The starting design was a 115-residue nanobody set against a mostly helical surface of its target, a PTS EIIA type-4 domain-containing protein from Clostridia.

Target sequence: MVAFVITGHNHFASGMISAVEMIMGEQKNVGIVDFLPEDDINVLDRKLMESFEKLDTTEGVIIFADLPGGSPFNRSMVMLAENPKFNIHVLSGTNLPLLVEALNARTYTSGVSQMIADLVNISSSTIVYGNKMLEDHMGKE

Starting nanobody: EVQLVESGGGLVQTGDSLRLSCAASGSDISRLSVAWFRQAPGKQRELVARVSLLNIILYADFAKVRFTISRDTAKQTVYLQMSSLRPEDTAVYYCAVAGGDEAYWGQGTQVTVSS

In silico complex, binder last:
């Protein structure tokens, strides 16, 4: 089972996992790394490393970061470059439906690379414009 | 305990259509991700199509145009509509559902497409 680490500004990671747990129940092999206002880069790095050491990383790690170019994403890219043994892959722009998809998929999808390809493929489907759905429904009457 | 039973396989000719069915019992598939996989002799099992509990659909490249996955939560049944079948679609087709840390698999149904 691929290890997941969720990381982002303030309570992004802890907030996301709390929503996941309401929808799907408790999830195994998931690390939560909040980048709090009082944290510096060194604390963030330590939190990331502690997650890798606690998780089962034998099938690789996917890091789900909030914003591209933010510190959680940038430090995750550094971790990827400096720690090849964990087979780290980094995604940004994480939203709740993407996490739900990823958690469902890791129970029967082979390998980290295929999982990444699948998540990127469906990423545009994770956002729905509800007014368009209503217009399409009414147009079919 | 979740149980999955596939049906609808068989021997068909190139260009034919088939609809596979997967009857689920022991859980509510509206709360689970549902998928079809296939495995040809001597090959690895590969995803055909998946529907998440959020109704996000993923197709393998070979299936995007010719196959349609759907589910009927009232009947607790997952479908795979296959059209324009080719000999390379010959495989055992498996229904799967996933929830939490576990995946459940059906026994499989054989699809054979002749020239």

Every structure and binding change here was computed by a model, with nothing measured. Residues are numbered sequentially along each chain, without an antibody numbering scheme.

The nanobody surrounded target Y108 with residues from all three binding loops (CDRs), plus framework residues F37 and W105. CDR2 paired R50 and S52 with target E101 and laid hydrophobic side chains along the helices, while CDR3 reached target K28. Each candidate was built on the best design so far, the baseline, and compared with it.

Changing L to Y at position 54, in CDR2, weakened predicted binding. The leucine had rested on target P97 and V100, a nonpolar patch suited to an aliphatic side chain. With tyrosine, the nanobody could not be placed reliably, so a poor fit for the larger ring is only an inference. The leucine stayed.

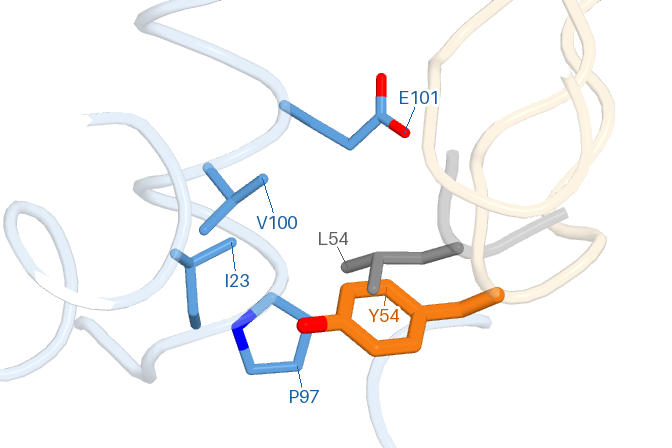
L to Y at position 54 near target P97, V100 and E101, with the old side chain gray, the new one orange and target residues blue. The close-ups each come from a single predicted structure, whose polar contacts are dashed; a bond that most other predictions lack is treated as absent in the text.

A candidate combining R to W at position 50, I to T at position 56 and L to W at position 58 made predicted binding far weaker. In the baseline, R50 formed a salt bridge with target E101, while I56 and L58 covered the area around target I122. No dependable pose emerged. Lost charge, reduced hydrophobic cover or added bulk could each have mattered, and all three CDR2 mutations were dropped.

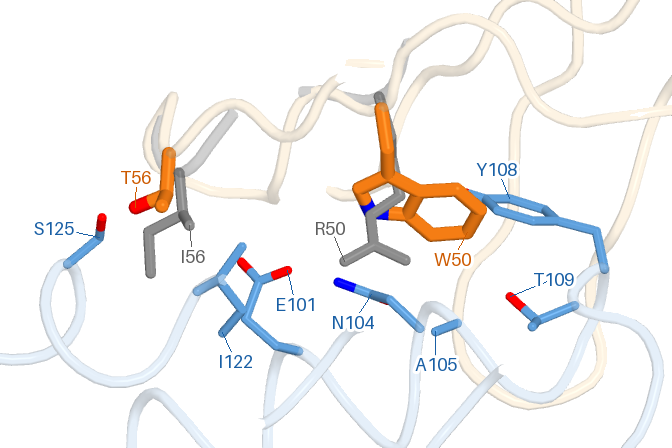
I to T at position 56 and R to W at position 50, laid onto the earlier design's pose beside target E101, Y108 and I122.

With L to T at position 58, D to S at position 101 and E to N at position 102, predicted binding was essentially unchanged. Binder T58 only grazed target I122, S101 gave up the salt bridge to target K28, and position 102 remained peripheral. New hydrogen bonds from binder S33 and R50 to target N104 may have offset the losses. The baseline stood.

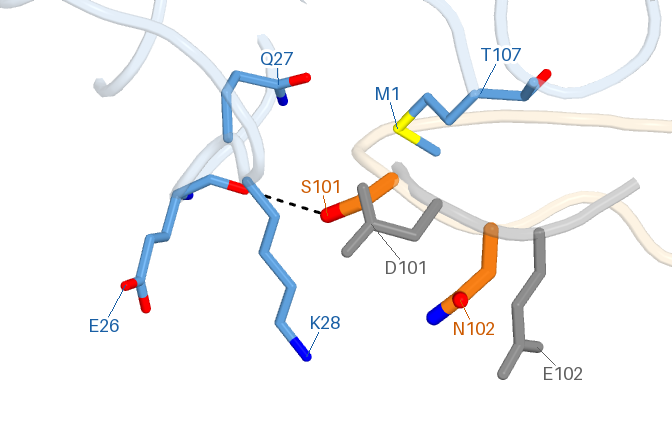
D to S at position 101 and E to N at position 102, with target E26, Q27, K28 and T107.

Swapping S to Y at position 33, in CDR1, gave weaker predicted binding. The serine had touched target N104 and hydrogen-bonded to target Y108. An aromatic ring may have been too large for that spot, though the candidate's placement was too uncertain to tell. It was set aside.

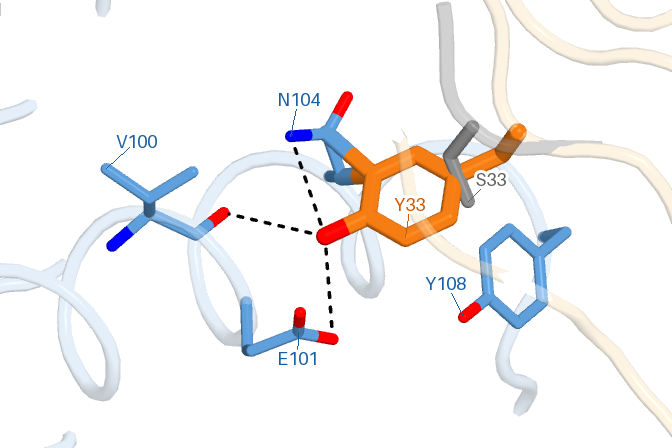
S to Y at position 33, beside target E101, N104 and Y108.

Changing A to S at position 98, in CDR3, strengthened predicted binding. Alanine had simply leaned on target Y108. Serine kept that contact and hydrogen-bonded to target N104 and T107, while its backbone bonded to N104 and Y108. A hydroxyl adds little bulk, which probably let it reach these polar neighbors without crowding them. This candidate became the baseline.

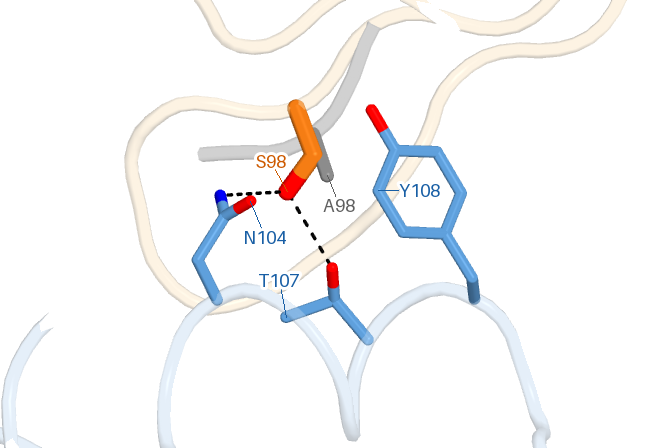
A to S at position 98, with target N104, T107 and Y108.

Mutating G to T at position 100 left predicted binding about where it was. This CDR3 glycine had only brushed the target. Threonine settled against target M24, and the backbone of binder G99 gained a hydrogen bond to target N104. The contacts do not explain why these additions brought no benefit. The glycine was retained.

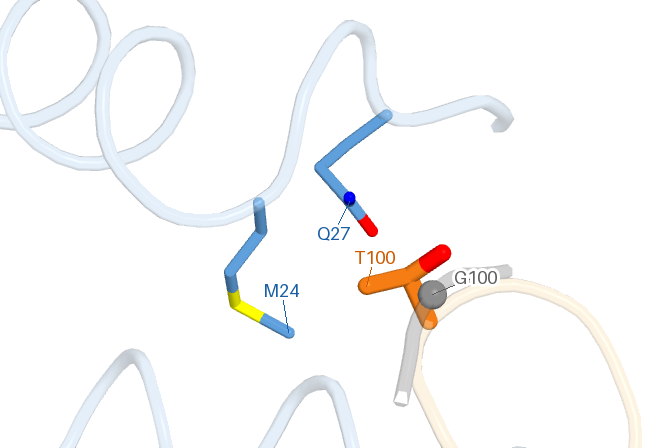
G to T at position 100, near target M24 and Q27.

After a change of A to Y at position 103, predicted binding was much weaker. The alanine's methyl group, in CDR3, had nestled against target T107 and Y108. Tyrosine plausibly needed more room than was available, but the model found no convincing arrangement to inspect. The mutation was discarded.

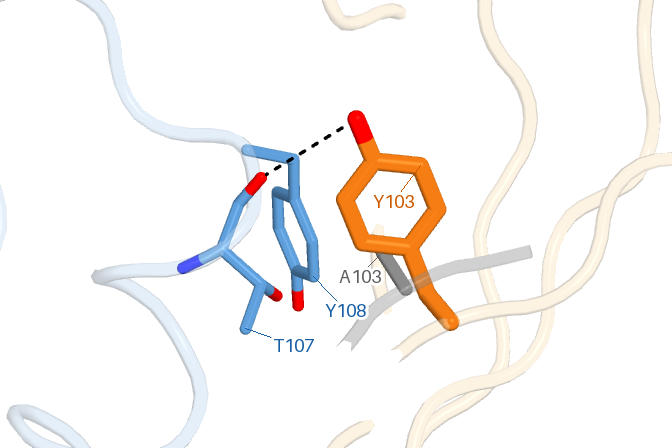
A to Y at position 103, beside target T107 and Y108.

Trying A to L at position 103 produced weaker predicted binding. Leucine still met target T107 and Y108, but binder A35 and A96 lost touch with Y108, as did the backbone of binder S33, despite some gains elsewhere. Together with the tyrosine result, this suggested that bulk here disturbed the fit around Y108. Alanine remained.

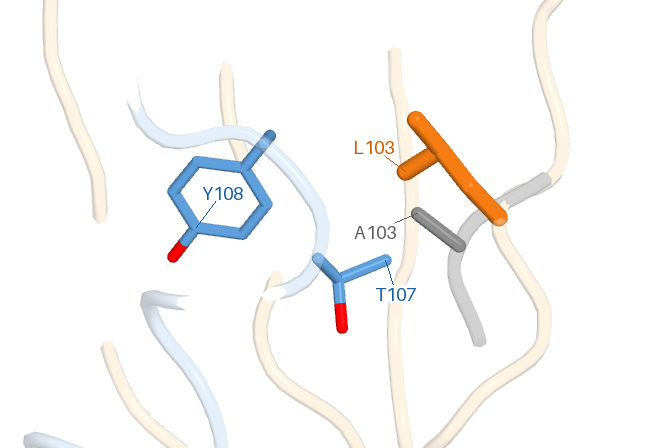
A to L at position 103, beside target T107 and Y108.

Switching R to I at position 50 weakened predicted binding sharply. The arginine had paired its positive charge with target E101 and lain against target A105 and Y108. Short, uncharged isoleucine cannot make that salt bridge, a likely reason for the drop, although no trustworthy pose was available. The baseline kept its arginine.

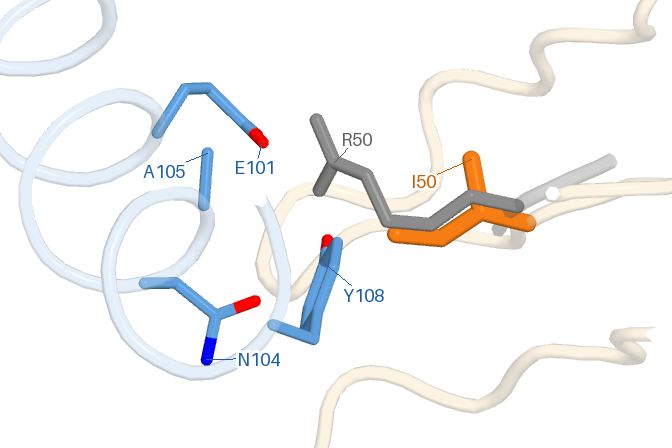
R to I at position 50, with target E101, A105 and Y108.

The mutation S to R at position 98 left predicted binding far weaker. Serine had fitted closely among target N104, T107 and Y108, and with arginine the complex could not be modelled with confidence. Since alanine and serine were both accommodated, arginine's length or charge was the probable obstacle. Serine stayed.

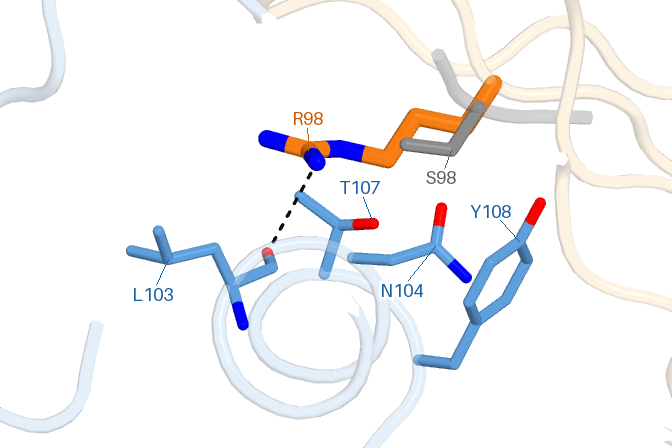
S to R at position 98, among target L103, N104, T107 and Y108.

Together, R to K at position 31, S to D at position 33 and L to M at position 53 made predicted binding stronger. Binder position 31, in CDR1, had no consistent target contact before or after. D33 hydrogen-bonded to target N104 and Y108, as serine had, and now lay against both. In CDR2, M53 stayed on target V100 but let go of N104. With other contacts shifting in both directions, no single mutation could be credited here. All three were carried forward.

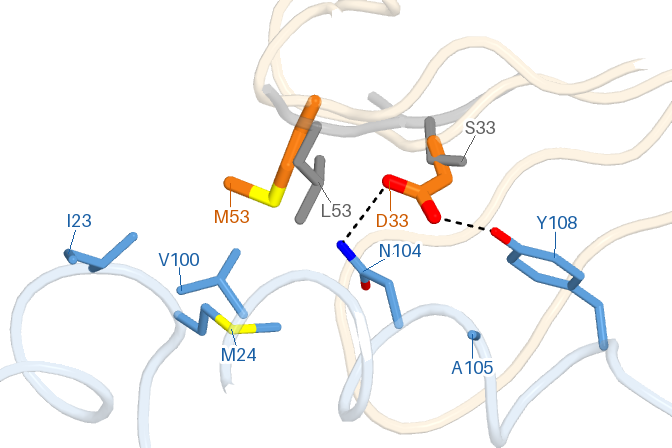
S to D at position 33 and L to M at position 53, with target V100, N104 and Y108.

Combining M to L at position 53, S to N at position 98 and D to K at position 101 led to weaker predicted binding. Binder L53 still met target V100, and K101, like the aspartate, only skimmed the surface. N98 gained hydrogen bonds to target Y108 and the backbone of N104, but binder D33 lost its bond to N104 and sat near the like-charged target E101. These mixed changes did not single out a cause, and the baseline held.

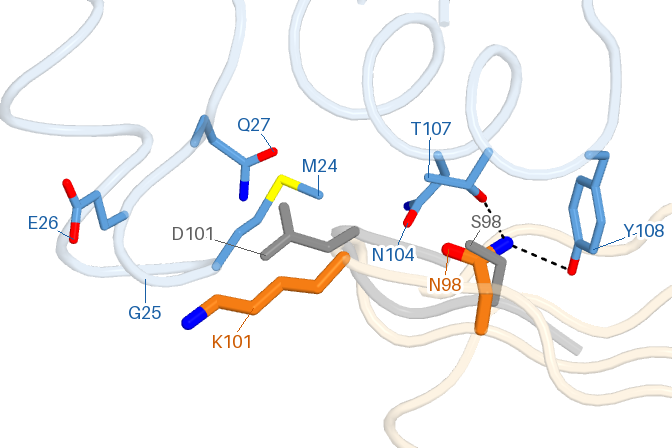
S to N at position 98 and D to K at position 101, near target E26, N104, T107 and Y108.

With L to K at position 58, predicted binding became much weaker. The leucine had spanned target D118, N121 and I122. Lysine might seem a natural partner for D118, yet the candidate had no reliable pose. Placing a charge against nonpolar I122 may have been costly, given that neutral threonine had been tolerated in an earlier combination. Leucine was kept.

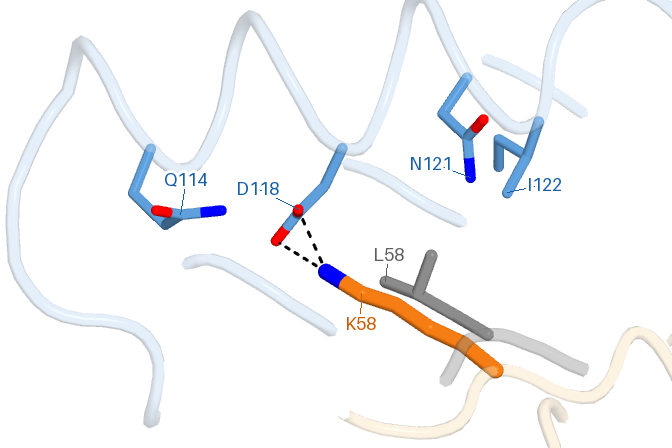
L to K at position 58, beside target D118, N121 and I122.

Changing D to N at position 101 yielded stronger predicted binding. In this baseline, the binder's aspartate no longer made its original salt bridge and only grazed target M1, K28 and T107. Asparagine hydrogen-bonded to the backbone of target E26 and K28 and rested against Q27 and K28. Its amide can donate hydrogen bonds, which a charged aspartate cannot, and that likely suited this loop. The candidate became the new baseline.

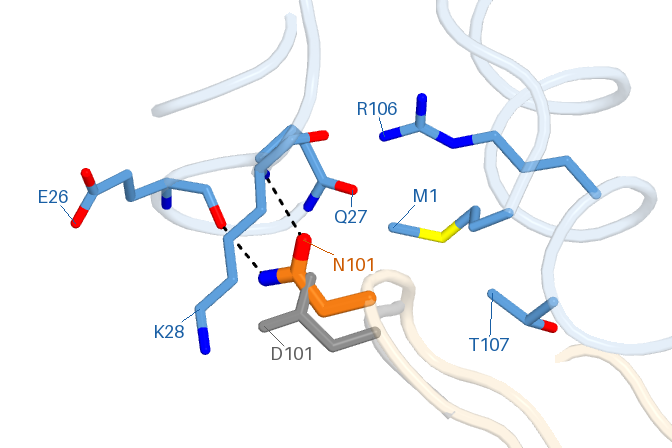
D to N at position 101, with target E26, Q27 and K28.

A candidate carrying D to Y at position 33, S to N at position 52 and G to N at position 100 had far weaker predicted binding. Binder Y33 still touched target N104 and Y108 but traded its hydrogen bonding from Y108 to target E101, while N52 preserved serine's bond to E101. Binder N100 lost glycine's backbone bond to target N104, and R50 and L54 slipped off target A105 and V100, respectively. Three larger side chains may have jointly distorted the fit. None was adopted.

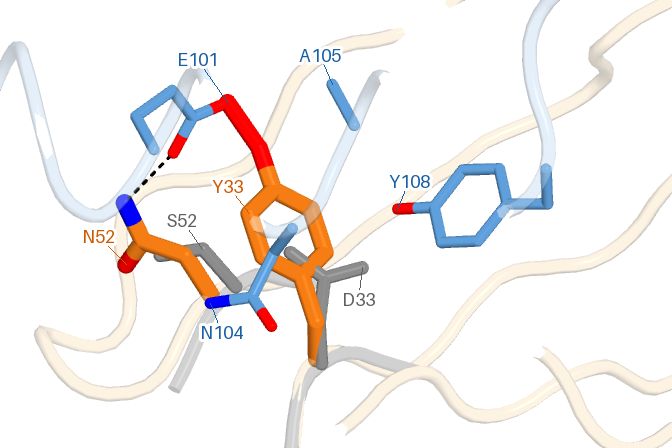
D to Y at position 33 and S to N at position 52, with target E101, N104 and Y108.

Reverting D to S at position 33 weakened predicted binding. Serine removed a negative charge close to target E101 and still hydrogen-bonded to target Y108. However, position 33 lost its snug contact and backbone bond with Y108, binder A96 left that ring, and binder R50 lost its bond to the backbone of E101. Aspartate's support for this arrangement apparently outweighed the repulsion, and it stayed.

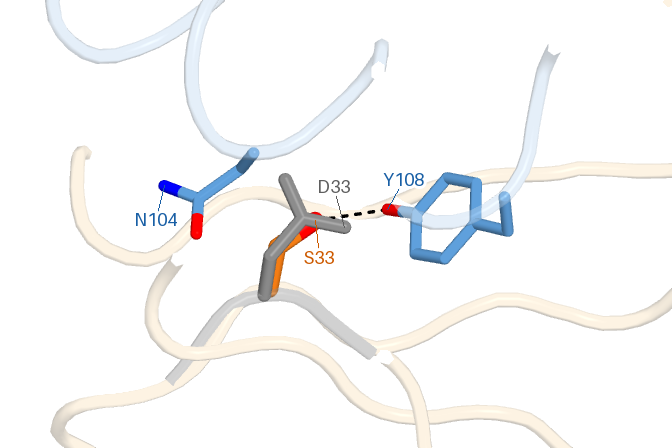
D to S at position 33, beside target N104 and Y108.

The best design overall was the one that introduced D to N at position 101. It also carried R to K at position 31, S to D at position 33, L to M at position 53 and A to S at position 98. Its predicted binding was far stronger than the starting design's, and its interface was modelled with confidence.

Final nanobody: EVQLVESGGGLVQTGDSLRLSCAASGSDISKLDVAWFRQAPGKQRELVARVSMLNIILYADFAKVRFTISRDTAKQTVYLQMSSLRPEDTAVYYCAVSGGNEAYWGQGTQVTVSS

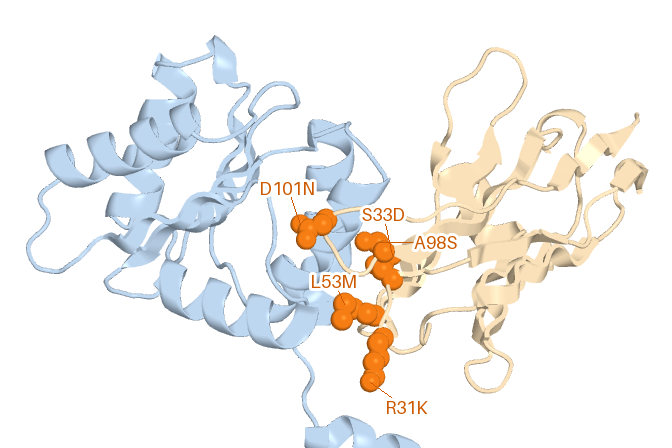
The whole final complex, with the target pale blue, the binder pale orange and side chains that differ from the start shown as orange spheres.

For this target, the predictions favor a close fit around Y108, supplied by binder A35, F37, A96, A103 and W105, with compact polar side chains alongside. Serine at binder position 98 bonded to target N104 and T107, and aspartate outperformed serine at position 33. At binder position 101, they favor a neutral amide that can bond to the backbone of the target's E26 to K28 loop.

In CDR2, they favor keeping R50 opposite target E101, with S52 beside it, and hydrophobic side chains at positions 53, 54, 56 and 58 along the helices, although the separate contributions of positions 52, 53 and 56 remain unresolved. They argue against bulk at binder positions 98 and 103, tyrosine at 33 or 54, lysine at 58 and giving up the arginine at 50.